Scientist: The target is a Toprim domain-containing protein from a Candidatus Woesearchaeota archaeon: MHHQDYELLLSFLEKIKEEKTLIIVEGKKDKRALELRGIDINQIVLLGKPLFLVVEEIVQKIDEEHLPKRVVLLTDLDVEGRKLYSTLCQDLNTHGIQINNELRNFLSKNTKLKQIEGLTSYLSTLQH

The starting binder is a nanobody: QVQLVESGGGLVQPGGSLRLSCVDSRSDDDVIAENWYRQAPGKERELVAALLIRGKPSYADSVKGRFTISRDNAKNTVYLQMRDLKPEDTAVYYCNLELAGSTSGSPWGQGTQVTVSS

Computed backbone of the complex, before any changes:
């Protein structure tokens, strides 16, 4: 178990929390995993509705709360999650919203996770 | 091209049931959601139910527990089973597909009218 990976992962999560960056996840288990790590529930956007409506929610939140036009997108790392990722990137880019890929790239390179809901188990393993 | 055909609407008494169908004549691996919307006179079109990626259903709060969305992949058909219908469910119902890489959904069809008598 790599202590440096744990510290780096925590630093990504702390940066998201402190900057009030919106983070988009596929499901309620992913949301709970992030909440357990101290991410404010108001920073987490679920893909629990059609992507058009998700993009509307993101744009509205950024405008109303004067947030940075930059989000973290954590779809699952499998084939279907990559389809969601590319579609959301295209839609968000048309609204001038950039994707911060640092955390997603870290997870892709440094873990064997194919599903973000496994993040909770992974983080628990690293704490010990 | 996406070609959608909605059917199954009609006149029903309060407390009754209907099953709406949406047939997509073209099967497409690029579908990332199948949705049902409705629009009542003088109101904006609203999402009623969706089958999201990985087959996850999602429902508007006003229909949870009464409506069920499902799919028959062999028939390329999405169903909306509506139970315990209420007058406020009266609307034209539309199905719609969300496609990978699209900035908008499929074109809207004619829809199917559901009328729940008071």
């Amino acid at each position: 178990m790599h202590h440096q990976d744990y510290e780096l992962l925590l630093s990504f999560l702390e940066k998201i929390k402190e900057e009030k960056t919106l983070i988009i996840v596929e499901g309620k288990k992913d949301k709970r995993a992030l909440e357990l790590r101290g991410i404010d529930i108001n920073q987490i956007v679920l893909l629990g509705k059609p992507l058009f409506l998700v993009v509307e929610e993101i744009v509205q939140k950024i405008d109303e709360e004067h947030l940075p036009k930059r989000v973290v997108l954590l779809t699952d790392l499998d084939v279907e999650g990559r389809k969601l990722y590319s579609t959301l990137c295209q839609d968000l880019n048309t609204h001038g919203i950039q994707i911060n890929n640092e955390l997603r790239n870290f997870l892709s390179k440094n873990t064997k996770l194919k599903q973000i809901e496994g993040l909770t188990s992974y983080l628990s393993t690293l704490q010990h | 091209q996406v070609q959608l055909v909605e059917s199954g609407g009609g006149l029903v008494q309060p407390g009754g049931s209907l099953r709406l169908s949406c047939v997509d004549s073209r099967s497409d691996d690029d579908v990332i959601a199948e949705n049902w919307y409705r629009q009542a006179p003088g109101k904006e079109r609203e999402l009623v139910a969706a089958l999201l990626i990985r087959g996850k259903p999602s429902y508007a709060d006003s229909v949870k527990g009464r409506f069920t969305i499902s799919r028959d992949n062999a028939k390329n058909t999405v169903y909306l089973q509506m139970r315990d219908l209420k007058p406020e469910d009266t609307a034209v119902y539309y199905c719609n597909l969300e496609l990978a890489g699209s900035t908008s959904g499929s074109p809207w069809g004619q829809g199917t009218q559901v009328t729940v008598s008071s």

Numbering runs sequentially along each chain. Where do they meet?

Colleague: All structures and binding outcomes here are computed, not measured. The binder covers target residues G48 to L53, where a loop enters a helix, and a helical face bearing E80, K83, L84 and T87. Beside these lies the target's acidic cluster of E26, D76 and D78.

Scientist: Should the binder mutation E98→T go into affinity maturation?

Colleague: No, it is predicted to undermine binding. In CDR3, E98 rests against target P50 and L51 and hydrogen-bonds to the backbone of L51 and F52. The mutant has no reliable modelled pose. Threonine is probably too short to reach that backbone.

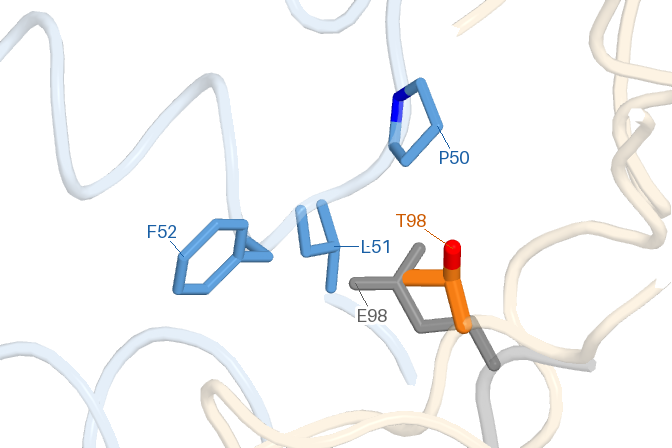
E98→T is overlaid on the parent pose near target P50, L51 and F52, with the old side chain gray, the new orange and target residues blue. In every panel, a dashed line is a polar contact in that particular model; the text counts only contacts that most of the models share.

Scientist: What would you anticipate from R54→V?

Colleague: A large predicted decline. R54, in CDR2, forms salt bridges with target E26, D76 and D78. Valine offers neither the charge nor the reach, which may explain why this mutant cannot be placed with confidence.

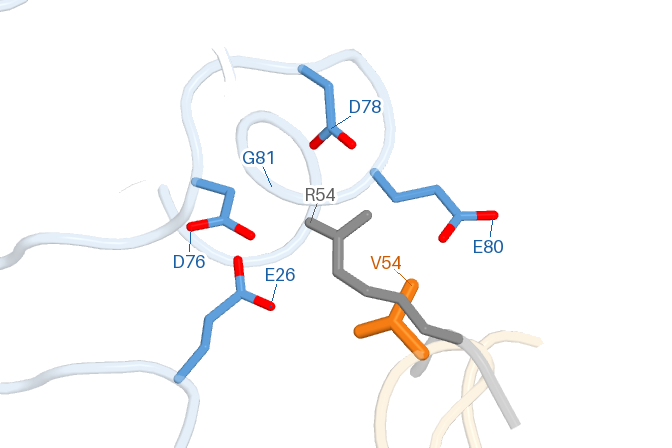
R54→V is overlaid on the parent pose near target E26, D76 and D78.

Scientist: Is S102→T likely to harm binding?

Colleague: No, it is predicted to be neutral. This CDR3 position trades a glancing contact with target D91 for one with T87. Binder T103 settles against D91 without evident benefit, so the parent sequence stays.

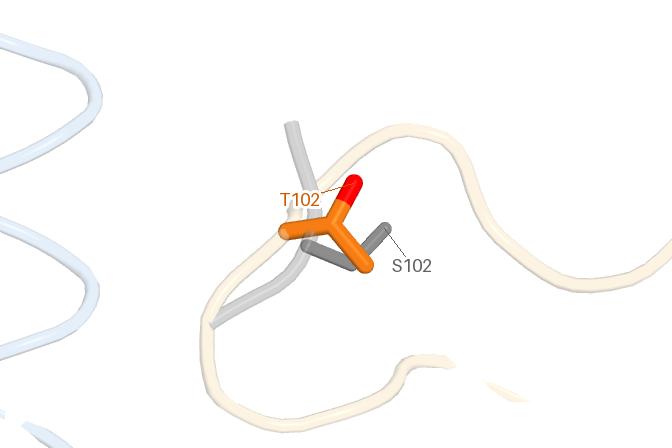
S102→T is shown with no target residue close enough to draw.

Scientist: Will S106→N let the binder engage more strongly?

Colleague: Yes, more strongly in the prediction. Neither residue at this CDR3 position keeps a lasting contact with the target, so the contacts don't explain the gain. N106 joins the parent sequence.

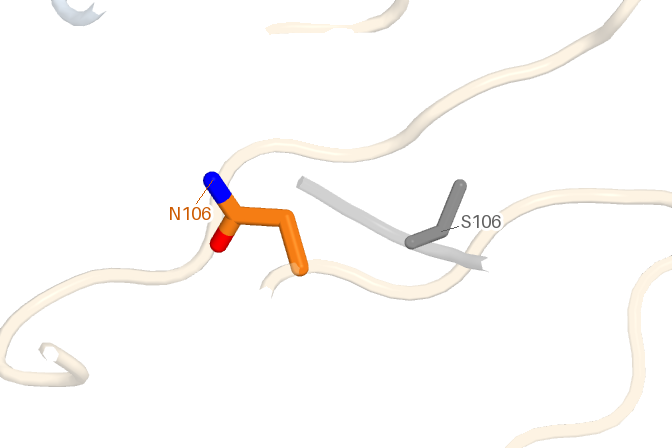
S106→N appears without any nearby target residue.

Scientist: Consider I32→N. Does it raise, lower or preserve binding?

Colleague: It lowers predicted binding. In CDR1, I32 lies against target L51 and T87. Asparagine still meets L51 and hydrogen-bonds to T87, but that bond may not repay the cost of taking a polar amide out of water and setting it beside a leucine.

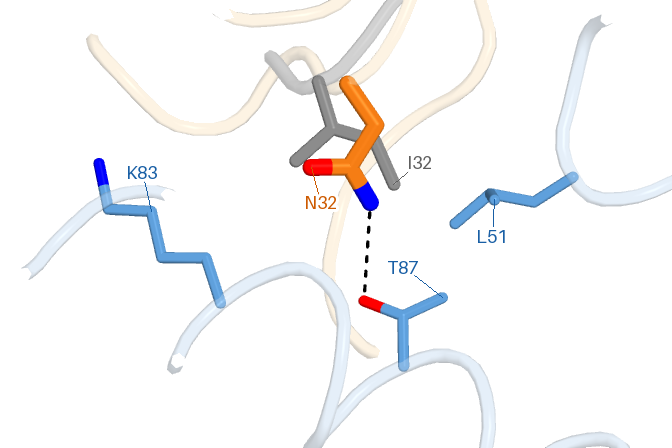
I32→N is shown with target L51, K83 and T87.

Scientist: Does L99→S tend to improve or spoil binding?

Colleague: It is expected to spoil it. Both residues merely graze target T87, and binder Y37 gains contact with target F52, so the contacts offer no clear cause. Leucine might help support the shape of CDR3.

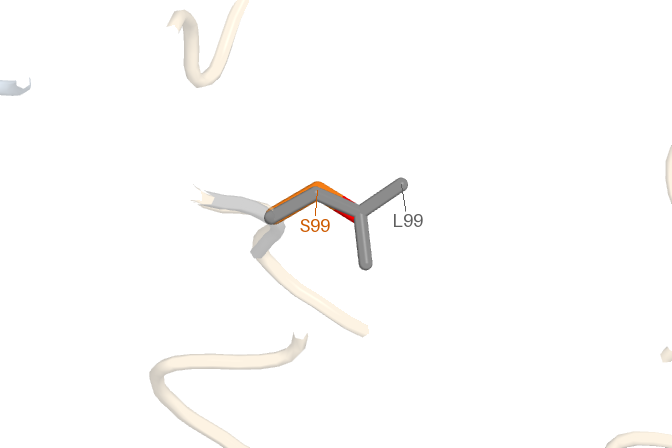
L99→S is shown with no target residue within drawing range.

Scientist: Should S58→Y, E98→Q, L99→P and G101→K go forward together?

Colleague: No, they are predicted to weaken binding. Y58 lies against target K49, P50 and L53, replacing serine's hydrogen bond to the G48 backbone. Q98 loses the backbone bonds to target L51 and F52, P99 loses a faint touch on T87, and K101 gives up glycine's backbone bonds to T87 and Q90. Binder A100 gains a bond to target T87 and binder L47 shifts from target L53 to F52, but binder N35 and A50 leave P50. CDR3 seems disrupted, though no single mutation can be blamed.

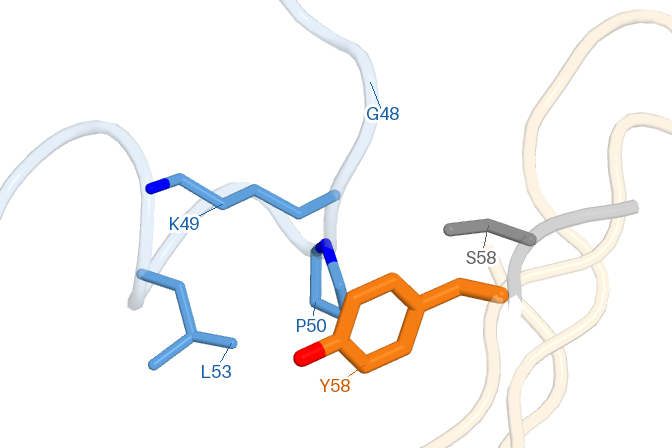
S58→Y is shown with target G48, K49, P50 and L53.

Scientist: What outcome would you expect from A33→S?

Colleague: A predicted improvement. Alanine at this CDR1 position has no stable target contact, whereas serine brushes target P50. Next door, binder I32 moves its packing from target T87 to K83, so the benefit may come from a small loop adjustment. S33 enters the parent sequence.

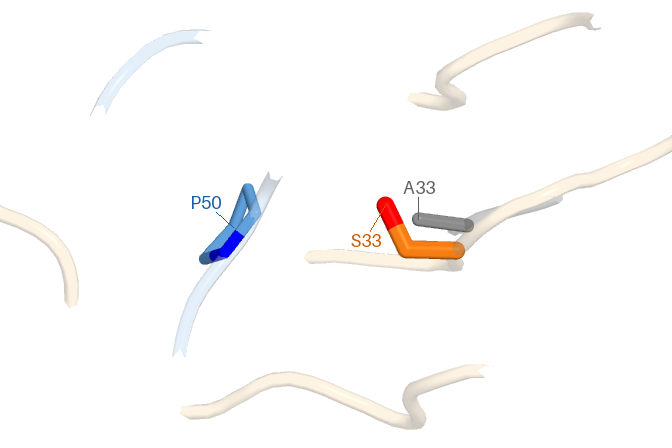
A33→S is shown beside target P50.

Scientist: Is combining I32→L, E34→N, K56→E and S58→V likely to be harmful?

Colleague: No, it is predicted to help. L32 keeps target L51 and K83 and exchanges L84 for T87. Binder position 34 makes no steady contact either way, E56 drops lysine's fleeting contacts with target E26 and G27, and V58 only skims G48, losing the hydrogen bond. Binder I53 gains target K83, while binder L52 leaves P50. The credit can't be divided, and all four mutations join the parent sequence.

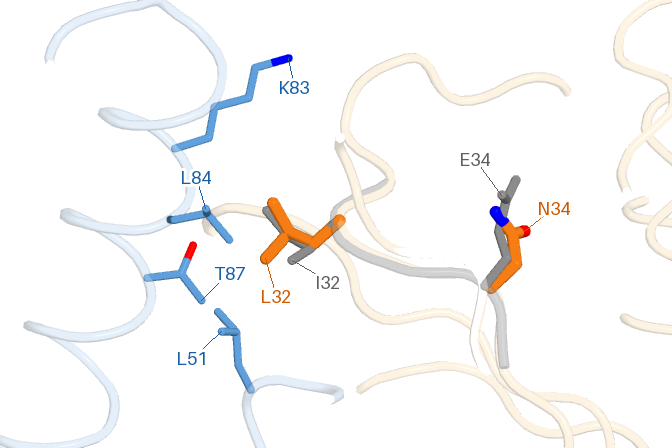
I32→L and E34→N are shown with target L51, K83, L84 and T87.

Scientist: Will V58→D make the binder hold more tightly?

Colleague: No, less tightly as modelled. Aspartate presses against target G48 and K49, where valine hardly reaches G48, but binder L32 loses target K83. Partly burying a charge without a salt bridge may cost more than the extra contact provides.

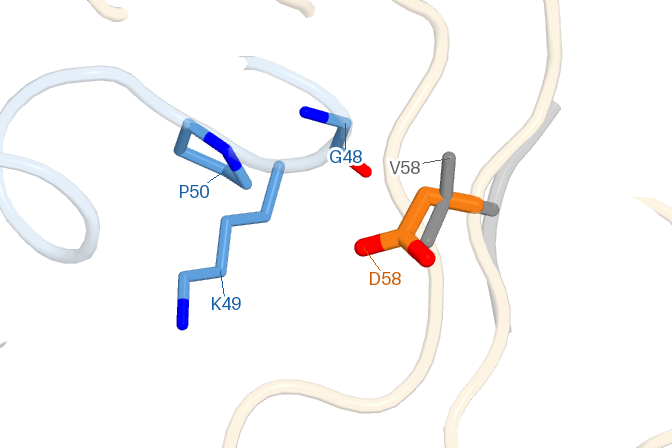
V58→D is shown with target G48, K49 and P50.

Scientist: Take D30→S. Does binding rise, fall or hold?

Colleague: It is predicted to hold. D30, in CDR1, has a salt bridge with target K83, and serine makes no lasting contact. That bridge apparently adds little, as often happens when water competes for the charges. The parent sequence keeps D30.

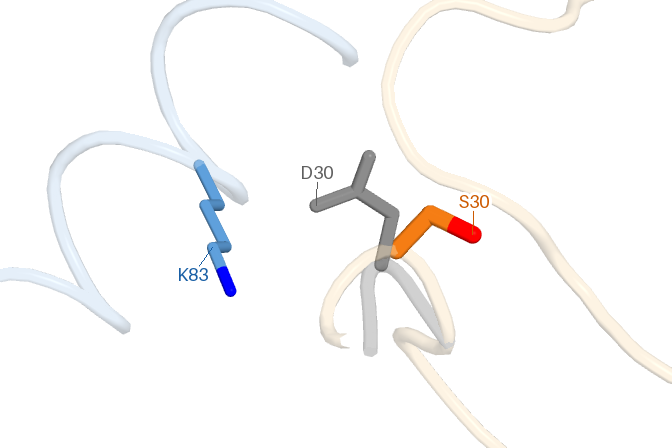
D30→S is shown beside target K83.

Scientist: Do L32→F, A50→L, S102→H and T103→Q together improve or spoil binding?

Colleague: They are predicted to spoil it badly, leaving no trustworthy pose. In the parent sequence, L32 fits against target L51, K83 and T87, and A50 against target P50, while binder S102 and T103 have little or no contact. Crowding at 32 or 50 is plausible, but neither is isolated here.

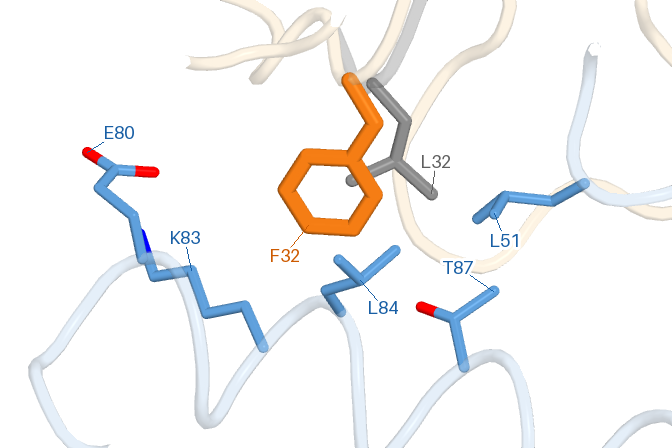
L32→F is shown with target L51, E80, K83, L84 and T87.

Scientist: Do A50→Y, I53→H, A100→Y and G101→P belong in affinity maturation?

Colleague: No, together they reduce predicted binding. Y50 extends from target P50 to K49 and G48, bonding to the G48 backbone. H53 keeps target E80 but loses K83 and L84, and Y100 meets K83 as alanine does. P101, which has no backbone NH, loses glycine's bond to target T87. Binder L52 and S102 gain target P50 and Q90 respectively, but binder L32 leaves target L51 and K83, and binder L47 leaves L53. The losses seem to outweigh the gains, with no individual cause established.

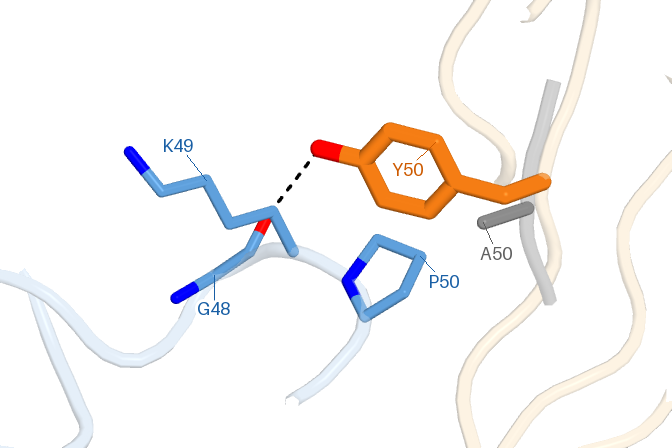
A50→Y is shown with target G48, K49 and P50.

Scientist: What would you anticipate with I53→R?

Colleague: A decline in computed binding. Isoleucine sits against target E80, K83 and L84. Arginine keeps E80 and L84 and adds salt bridges to target E26 and D76, but binder L32 comes away from L51 and K83. Binder R54 already serves those acids in the parent sequence, so another arginine may add little while disturbing the packing.

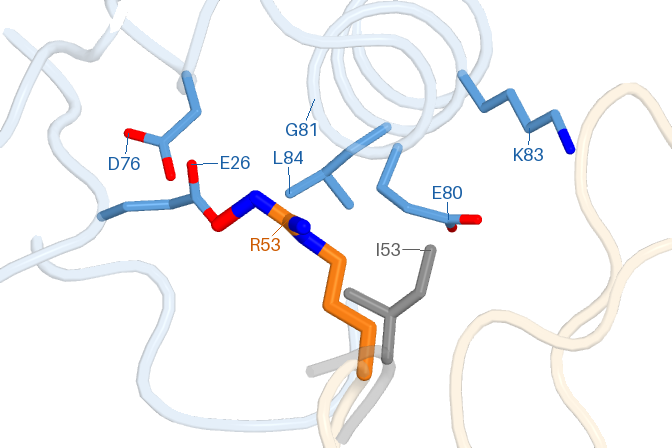
I53→R is shown with target E26, D76, E80, K83 and L84.

Scientist: Is L52→V likely to hurt binding?

Colleague: Yes, it is predicted to be harmful. Both side chains contact target G48 and K49. However, binder L32 slips from target L51 and K83 to L84, and binder I53 also loses K83. The shorter, beta-branched valine may change how CDR2 and its neighbours sit.

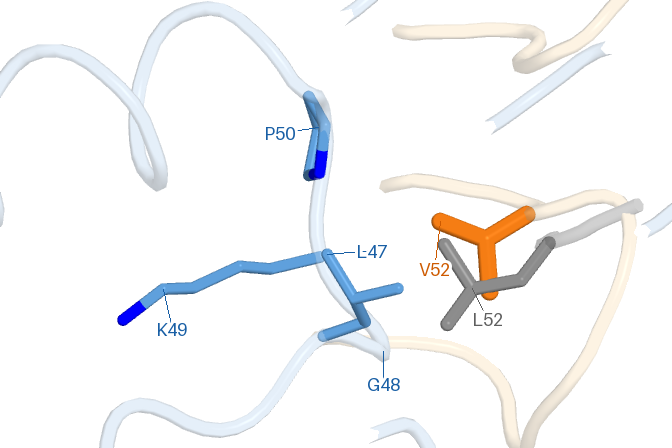
L52→V is shown with target L47, G48, K49 and P50.

Scientist: Will L32→E, A50→G, L52→V and I53→L together strengthen engagement?

Colleague: No, predicted binding is far weaker, and no dependable pose emerges. The original residues span target G48 to L51 and the helical face from E80 to T87. Adding charge while trimming or reshaping the nonpolar side chains probably erodes that fit. L52→V is unfavorable alone, but the others' shares are unknown.

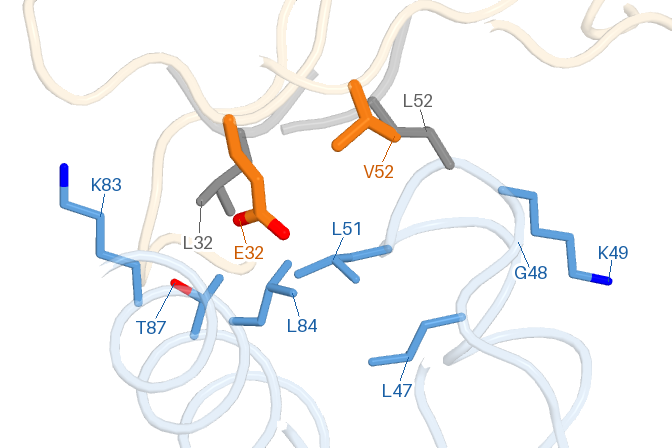
L32→E and L52→V are overlaid on the parent pose near target G48, K49, L51, K83 and T87.

Scientist: Consider L52→F. Does it raise, lower or preserve binding?

Colleague: It lowers predicted binding sharply. Phenylalanine keeps leucine's contacts with target G48 and K49 and adds P50, L51 and L84. Binder D30, L32 and S102 pick up contacts too, yet L32 and I53 both lose target K83. The ring may wedge its neighbours out of position, touching more of the target while fitting less well.

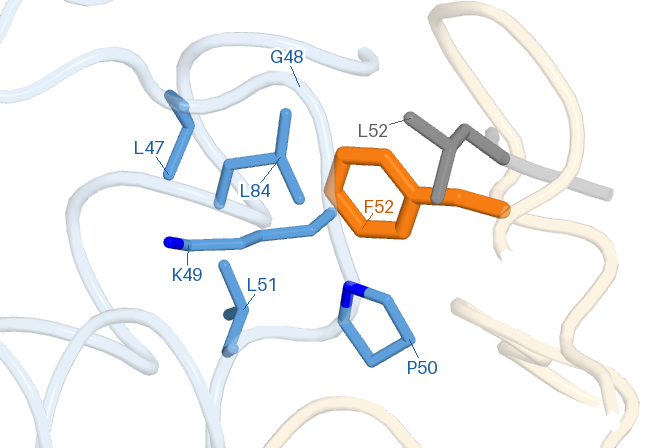
L52→F is shown with target G48, K49, P50, L51 and L84.

Scientist: Would L32→Y, S33→A, E98→I and T103→S tend to improve or spoil binding?

Colleague: They are expected to spoil it severely, and the mutant's placement is uncertain. Isoleucine cannot reproduce E98's hydrogen bonds to the target L51 and F52 backbone, and tyrosine may crowd L32's place among target L51, K83 and T87. S33→A reverses a favorable mutation beside target P50, while T103 only brushes target Q90 to begin with. Their effects can't be separated.

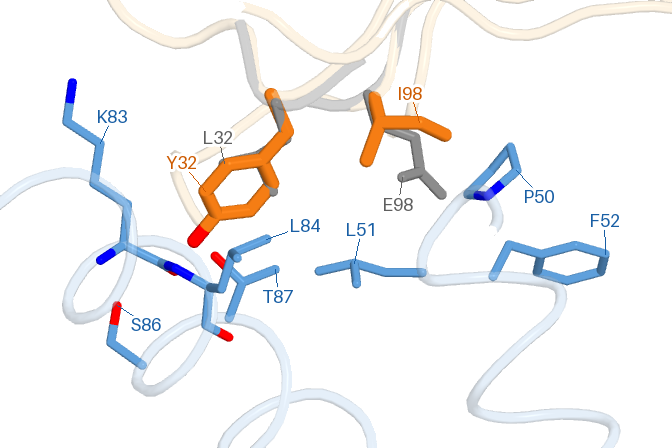
L32→Y and E98→I are overlaid on the parent pose near target P50, L51, F52, K83 and T87.

Scientist: Which sequence comes out best overall?

Colleague: The one carrying I32→L, A33→S, E34→N, K56→E, S58→V and S106→N. It is predicted to bind far better than the start, with a confidently modelled interface: QVQLVESGGGLVQPGGSLRLSCVDSRSDDDVLSNNWYRQAPGKERELVAALLIRGEPVYADSVKGRFTISRDNAKNTVYLQMRDLKPEDTAVYYCNLELAGSTSGNPWGQGTQVTVSS

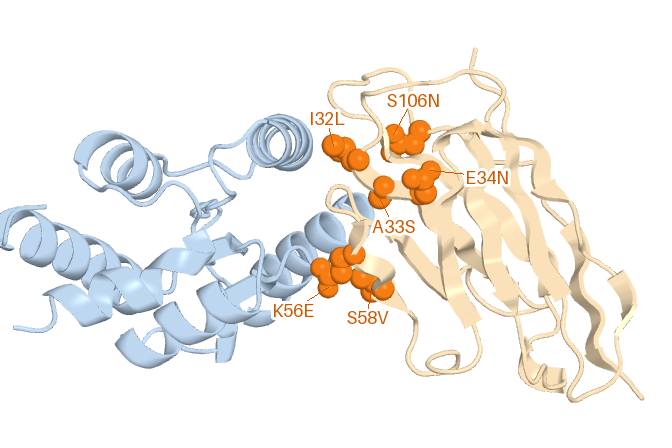
The whole final complex shows the target in pale blue, the binder in pale orange and side chains changed from the start as orange spheres.

Scientist: What does this target want from a binder?

Colleague: The predictions favor arginine at binder 54, facing target E26, D76 and D78, and glutamate at binder 98, accepting hydrogen bonds from the backbone of target L51 and F52. Around these they favor medium-sized nonpolar side chains: binder L32 against target L51, K83 and T87, binder L52 against G48 and K49, and binder I53 against E80, K83 and L84. Position 52 looks especially size-sensitive, since both valine and phenylalanine fare worse.

They also favor binder S33, L99 and N106, despite little direct contact. Keeping binder A50 and G101 small looks prudent, though that evidence comes only from combined mutations. Avoid shortening 54 or 98, or putting asparagine at 32, arginine at 53 or aspartate at 58. An added hydrogen bond or salt bridge need not improve predicted binding when the surrounding packing suffers.